# Interface edits in a minibinder against 7,8-dihydroneopterin aldolase

The target was 7,8-dihydroneopterin aldolase from Pseudomonadota.

Target sequence: MRTSISIQGLQLFGHHGLYEEERRLGQRFLFDVRCHLAEVRSHRDDRLERSIGYDRLADDVARISGARKFQTVEALAEDIARGLLGAYPPIASVEVGVSKACPPMAHVLQAARVEIAMSRDEL

Starting binder sequence: GNYFDYLFNYVIAKAKQFGMKNIHKEQVREHLRDVLEHAKKNGEDPEETAEVFIKYLKKRYGQ

All structures were predicted, and the binding outcomes were computed from them rather than measured.

## Step 1. p.Tyr56Arg

In the starting binder, the first reference, Tyr56 of helix 3 lay against target Tyr19 and Glu22 and hydrogen-bonded to the latter. Arginine was predicted to weaken binding greatly. It touched target Glu22 and Leu25 but lost the hydrogen bond and the Tyr19 contact. A positive charge near the glutamate apparently could not replace the rigid ring and its hydroxyl.

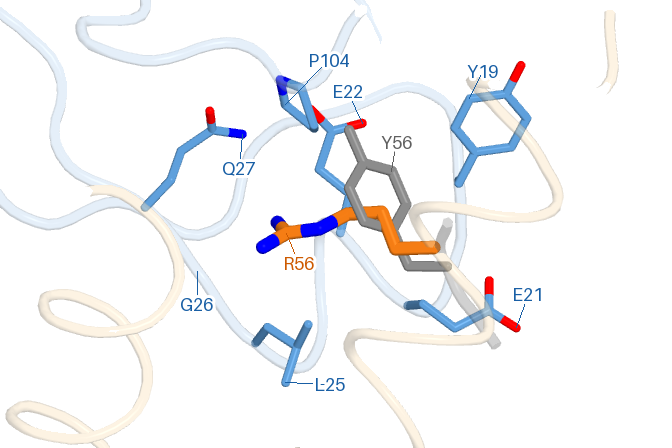
The p.Tyr56Arg edit, with the old side chain gray, the new one orange and target residues, including Tyr19, Glu22 and Leu25, blue. In every panel, a dashed line is a polar contact in that particular model; some don't hold up in repeat predictions, and the text doesn't count them.

## Step 2. p.Asn22Glu and p.Ile23Leu

In the binder loop before helix 2, Asn22 grazed target Met105 and Ala106, while Ile23 had no lasting contact. Predicted affinity increased, and both edits entered the reference. Binder Glu22 only brushed Ala106, but Leu23 met Met105, with which binder His24 gained a backbone hydrogen bond. Binder His31 also bonded to the target Cys102 backbone. The loop probably sat better, although neither edit could be credited alone.

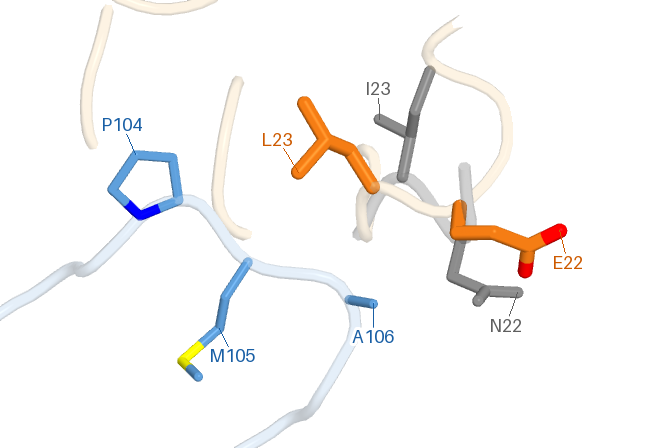
The p.Asn22Glu and p.Ile23Leu edits beside target Pro104, Met105 and Ala106.

## Step 3. p.Phe53Tyr and p.Lys55Phe

On binder helix 3, Phe53 contacted target Leu25, and Lys55 formed a salt bridge with target Glu21. The paired edits were predicted to destabilize the complex and were dropped. Both new rings kept those neighbors, but the salt bridge disappeared, as did the binder loop's backbone bond to target Met105. Placing a nonpolar ring beside a carboxylate may have contributed.

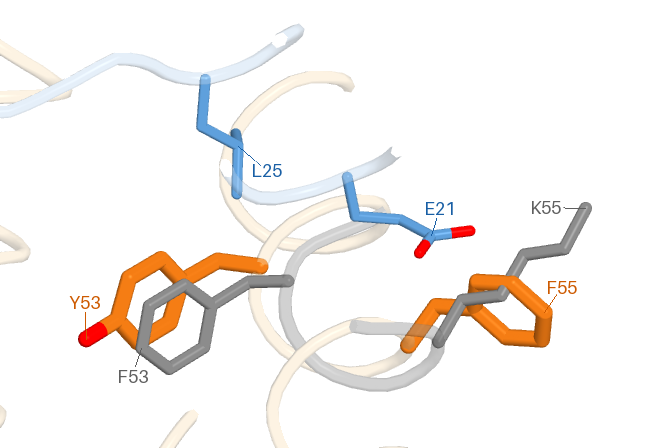
The p.Phe53Tyr and p.Lys55Phe edits with target Glu21 and Leu25.

## Step 4. p.His31Trp and p.Arg60Gly

His31 of binder helix 2 touched target Gln27 and Pro104 and bonded to the Cys102 backbone. Arg60 of helix 3 rested on target Tyr19, near the like-charged Lys100. The variant was predicted to bind more weakly and was set aside. Trp31 touched target Gln27, Cys102 and Pro104 and bonded to the Gly26 backbone, whereas Gly60 lost Tyr19. Either the indole's bulk or glycine's flexibility within a helix could have been responsible.

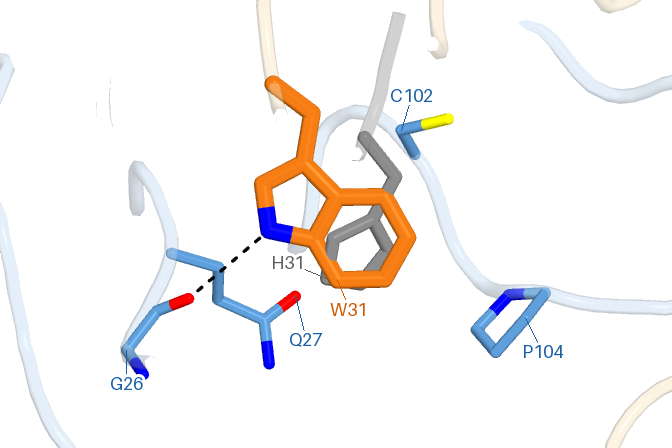
The p.His31Trp edit among target Gly26, Gln27, Cys102 and Pro104.

## Step 5. p.His38Ile

His38 of binder helix 2 leaned on target Phe13. With isoleucine, predicted affinity fell, so histidine stayed. Ile38 still reached Phe13, but binder Leu23 lost target Met105 and binder His24 lost Val108. A flat imidazole may have suited the phenyl ring better than a branched aliphatic group did.

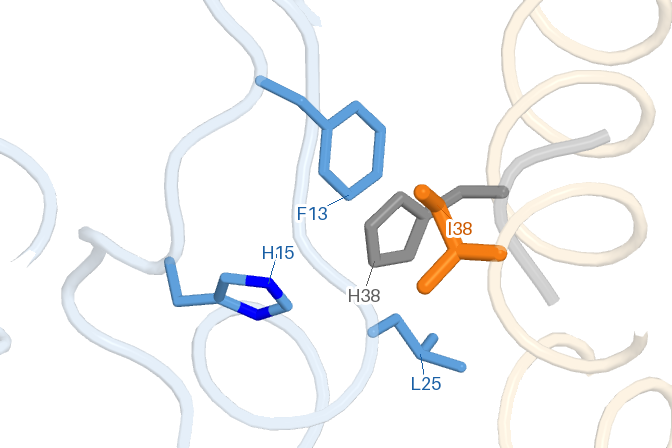
The p.His38Ile edit near target Phe13, His15 and Leu25.

## Step 6. p.Val35Met and p.Tyr56Arg

Val35 of binder helix 2 touched target Leu25, while Tyr56 contacted target Tyr19, Glu22 and Pro104 and hydrogen-bonded to Glu22. Predicted affinity decreased sharply, and the reference stood. The binder could not be placed reliably, leaving its new contacts unknown. Given step 1, Arg56 was the likely main cause, and the effect of Met35 remained unresolved.

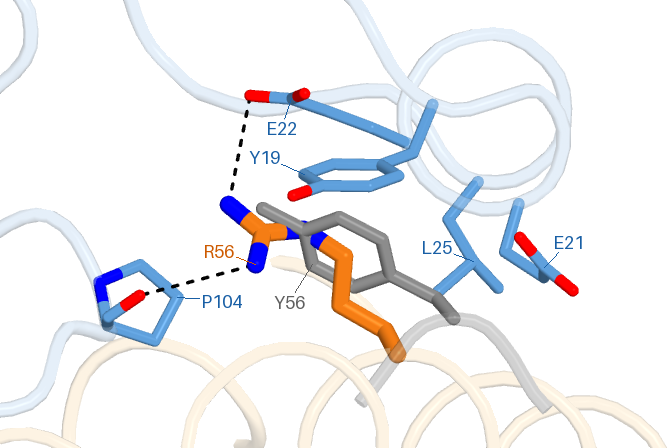
The p.Tyr56Arg edit with target Tyr19, Glu22, Leu25 and Pro104.

## Step 7. p.His31Phe

Binder His31 sat against target Gln27 and Pro104, hydrogen-bonded to the Cys102 backbone. Phenylalanine was predicted to stabilize the complex and was carried forward. It gave up the bond but kept both packing partners, while binder Phe53 gained target Pro104 and Tyr56 gained Leu25. A nonpolar ring of moderate size seemed to suit this patch better than a polar one.

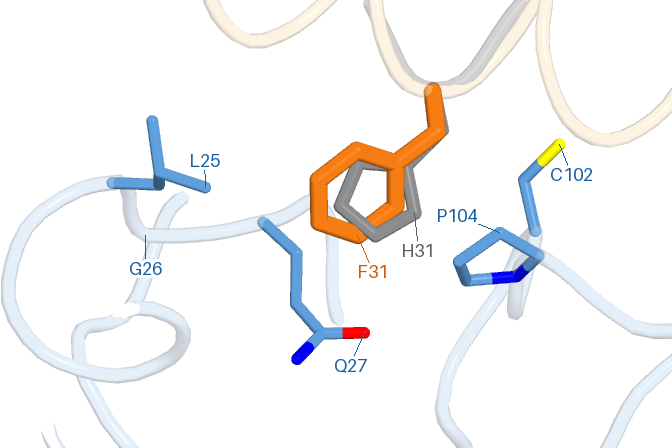
The p.His31Phe edit among target Leu25, Gln27, Cys102 and Pro104.

## Step 8. p.Gln27Val

The binder's Gln27, in helix 2, hydrogen-bonded to the target Pro103 backbone and touched Val108. Predicted affinity was essentially unchanged with valine, which was not adopted. Val27 contacted target Cys102 instead, and binder Phe31 reached it too. The added nonpolar packing may have offset the lost bond.

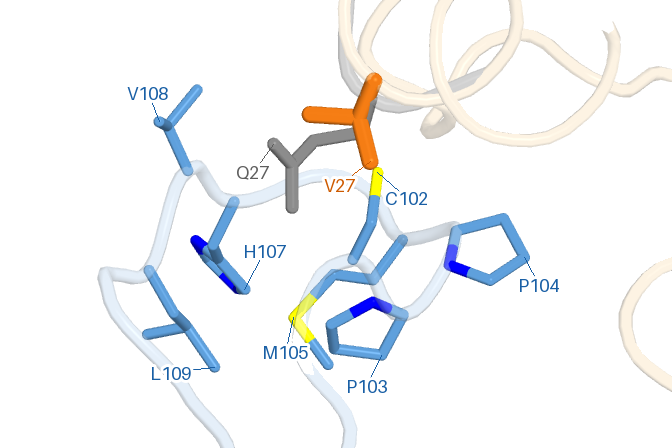
The p.Gln27Val edit beside target Cys102, Pro103, Pro104 and Val108.

## Step 9. p.His24Tyr

His24 of the binder loop shared a backbone hydrogen bond with target Met105 and nestled against Ala106 and Val108. Tyrosine was predicted to weaken binding severely and was discarded. Only its Ala106 contact survived, and binder Leu23, Glu30 and Phe31 lost target Met105, Cys102 and Pro104, respectively. The larger ring probably could not fit while the two backbones stayed paired.

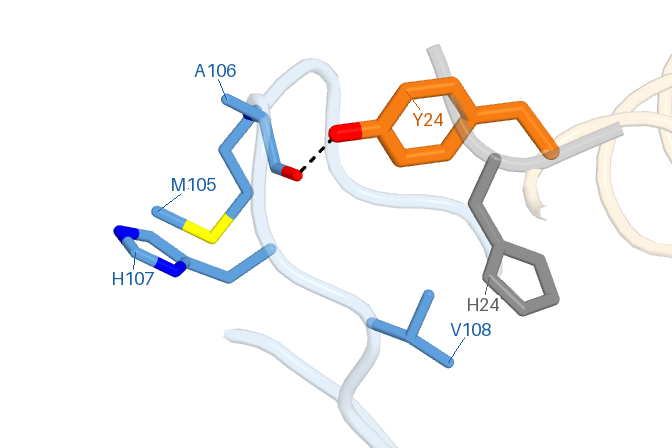
The p.His24Tyr edit with target Met105, Ala106, His107 and Val108.

## Step 10. p.Glu30Ala

Glu30 of binder helix 2 lay against target Cys102. The alanine variant was predicted to bind about as tightly, and the reference was retained. Ala30 preserved the contact, suggesting that it required only the base of the side chain.

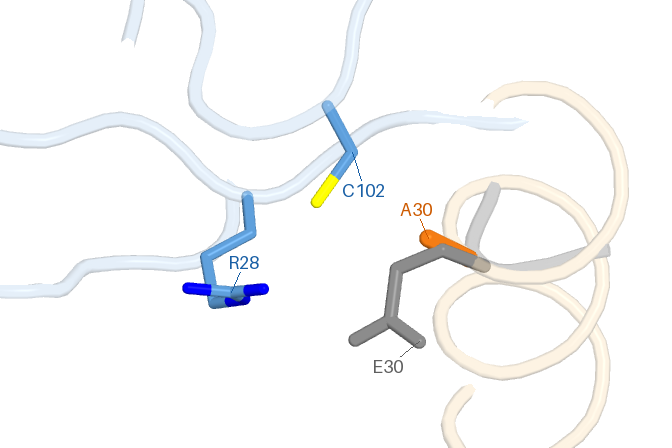
The p.Glu30Ala edit near target Arg28 and Cys102.

## Step 11. p.Leu23Met and p.His24Ile

Binder Leu23 touched target Met105, while His24 bonded to that residue's backbone and contacted Ala106 and Val108. Predicted affinity fell steeply, and neither edit was kept. Met23 merely skimmed target Ala106 and Val108, and Ile24 touched Met105 and Ala106 without the backbone bond. As in step 9, disturbed loop pairing was a plausible cause, although Met23 may have shared responsibility.

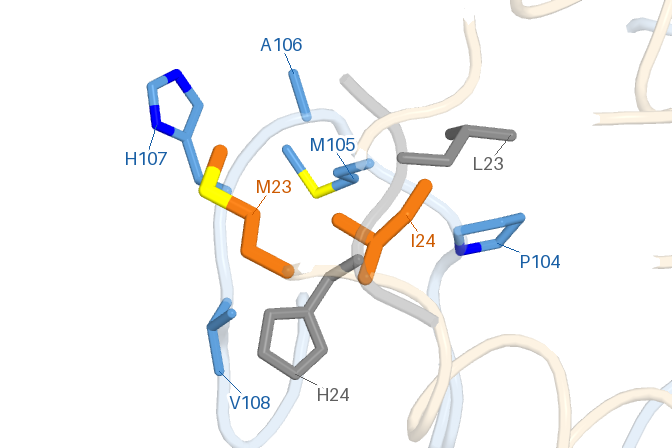
The p.Leu23Met and p.His24Ile edits along target Pro104 to Val108.

## Step 12. p.Lys59Pro

Lys59 of binder helix 3 contacted target Tyr19 and formed a salt bridge with Glu21. Proline was predicted to destabilize the complex greatly and was rejected. It made no persistent target contact, and binder His24 and Gln27 lost their bonds to the target Met105 and Pro103 backbones. Besides removing the charge, proline probably distorted the helix, since it lacks an amide hydrogen.

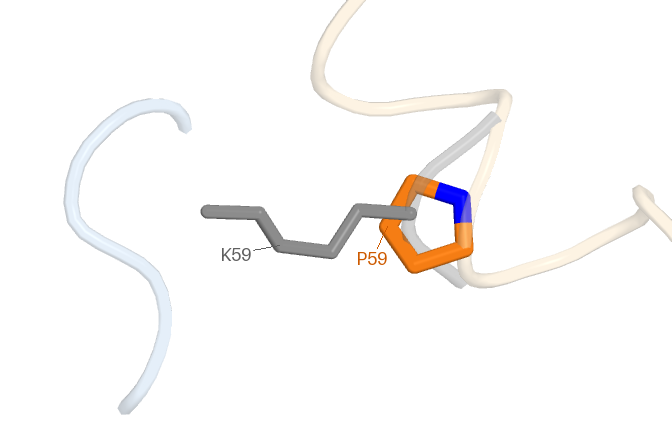
The p.Lys59Pro edit, with the old binder overlaid on the new pose and no target residue near enough to draw.

## Step 13. p.Tyr61Val

Tyr61, late in binder helix 3, touched target Pro104 and hydrogen-bonded to its backbone. The valine variant was predicted to bind more tightly and became the reference. Val61 itself had no consistent target contact. However, binder Glu22 gained a backbone bond with target Ala106, Leu23 shifted from Met105 to Pro104, and Phe31 reached Cys102. Removing the bulky ring may have let these residues settle against the target loop.

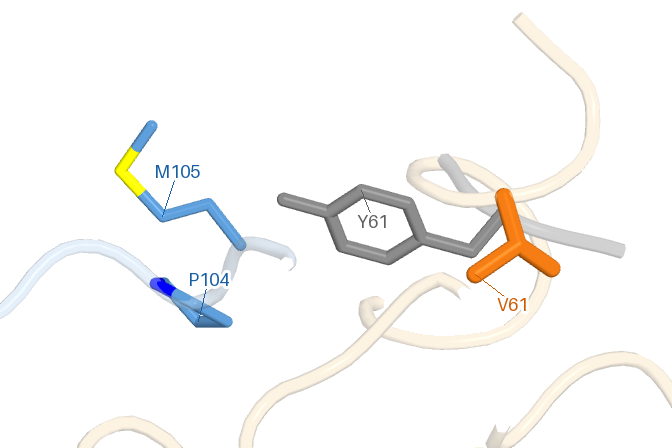
The p.Tyr61Val edit with target Pro104 and Met105.

## Step 14. p.Thr49Leu

Binder Thr49, in helix 3, made only glancing contact with target Leu25. Leucine left predicted affinity about level and was not retained. It rested against Leu25, which binder Phe31 now also touched, while His24 lost target Ala106. These changes may have balanced out.

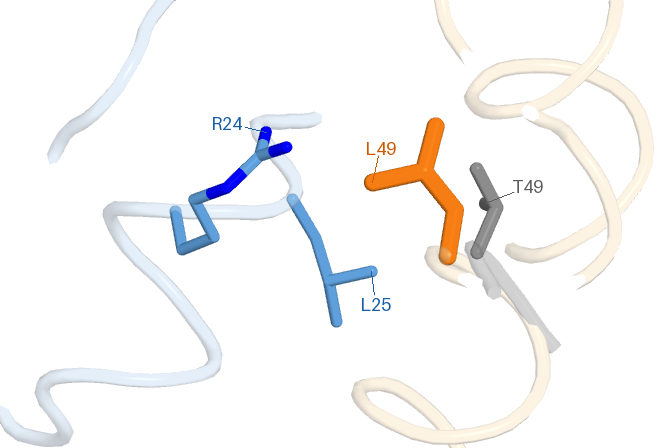
The p.Thr49Leu edit beside target Arg24 and Leu25.

## Step 15. p.Lys21Arg and p.Leu23Phe

In the binder loop, Lys21 grazed target Ala106 and Leu23 contacted Pro104. The predicted stability of the complex hardly changed, and the reference stood. Arg21 remained peripheral, while Phe23 spanned target Pro104 and Met105. Position 23 appeared to tolerate a larger hydrophobic group, at least alongside Arg21.

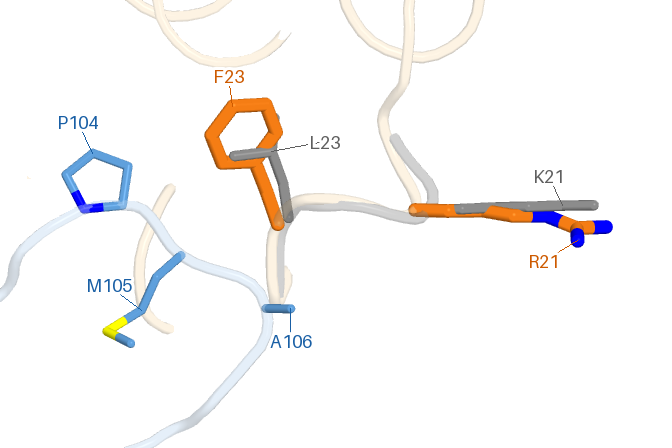
The p.Lys21Arg and p.Leu23Phe edits near target Pro104, Met105 and Ala106.

## Step 16. p.Phe53Tyr

Binder Phe53, which touched target Leu25, was now edited alone. Predicted affinity held steady, and phenylalanine stayed. Tyr53 kept the same contact, with no target bond from its hydroxyl. This pointed to p.Lys55Phe as the likelier liability in step 3, although the reference had since changed.

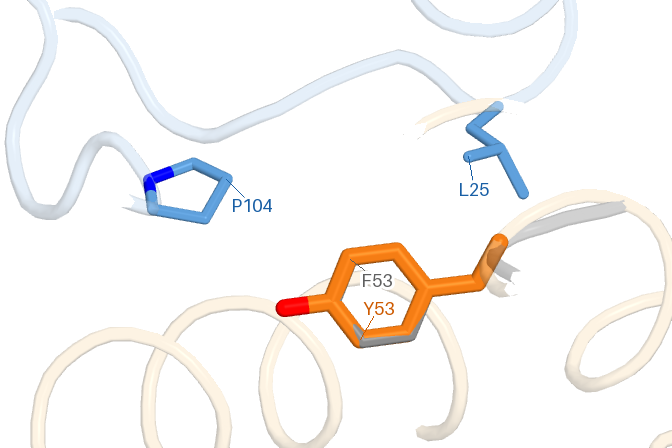
The p.Phe53Tyr edit with target Leu25 and Pro104.

## Step 17. p.Asn9Ser

Asn9 of binder helix 1 had no regular partner on the target. Serine was predicted to leave binding much the same and was not adopted. It likewise made no lasting contact, consistent with a position outside the interface.

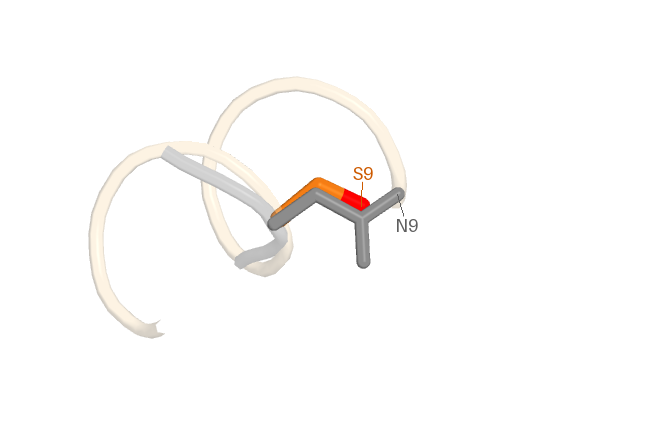
The p.Asn9Ser edit, with no target residue close enough to show.

## Step 18. p.Lys21Thr and p.Asp34Leu

Binder Lys21 brushed target Ala106, and Asp34 of helix 2 formed a salt bridge with target Arg28. The variant was predicted to bind far more weakly and was dropped. Thr21 had no sustained contact, Leu34 touched Arg28 without pairing its charge, and binder Arg33 now lay near that same arginine. The lost bridge and added repulsion were the likeliest explanation, though the edits were not separated.

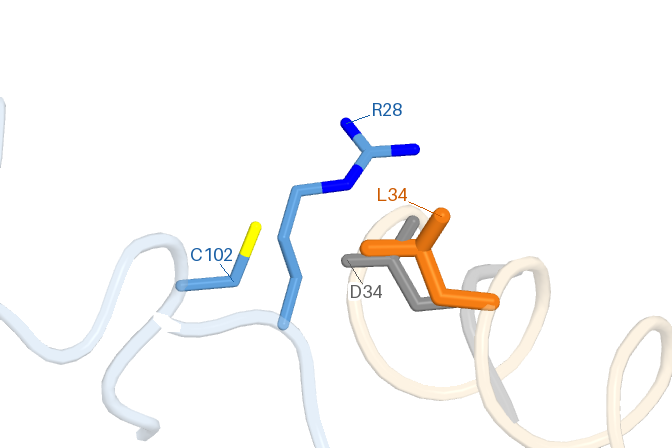
The p.Asp34Leu edit beside target Arg28 and Cys102.

## Final design and target preferences

The best design was the reference from step 13, carrying p.Asn22Glu, p.Ile23Leu, p.His31Phe and p.Tyr61Val. It was predicted to bind far more tightly than the starting binder, and its interface was modelled with confidence.

Final binder sequence: GNYFDYLFNYVIAKAKQFGMKELHKEQVREFLRDVLEHAKKNGEDPEETAEVFIKYLKKRVGQ

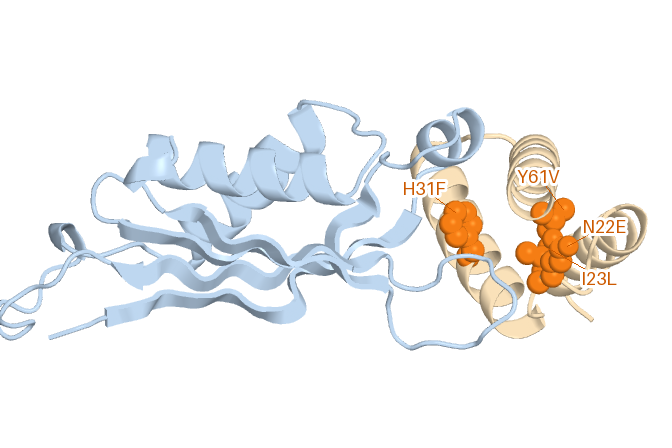
The whole final complex, with the target pale blue, the binder pale orange and side chains that differ from the start as orange spheres.

Along the target loop from Cys102 to Val108, the predictions favored close backbone pairing, with binder Glu22 and His24 bonded to target Ala106 and Met105, respectively. The preferred binder side chains were histidine at 24, leucine or phenylalanine at 23, phenylalanine at 31 against target Gln27 and Pro104, and the compact valine rather than tyrosine at 61.

Around target Tyr19 to Leu25, they favored tyrosine at binder position 56, hydrogen-bonded to target Glu22, and lysine at 59 and probably 55, facing target Glu21. Nonpolar binder Val35, Val52 and Phe53 covered target Leu25. On the target strands, Phe13 was better served by binder His38 than by isoleucine, and Arg28 appeared to need an acidic partner at binder position 34.

The single edits tried at binder positions 9, 27, 30, 49 and 53 made little predicted difference. The predictions disfavored replacing binder His24 with tyrosine or, probably, isoleucine, exchanging Tyr56 for arginine and placing proline at 59 in helix 3. Variants that swapped a salt-bridging side chain for a hydrophobic one also fared worse.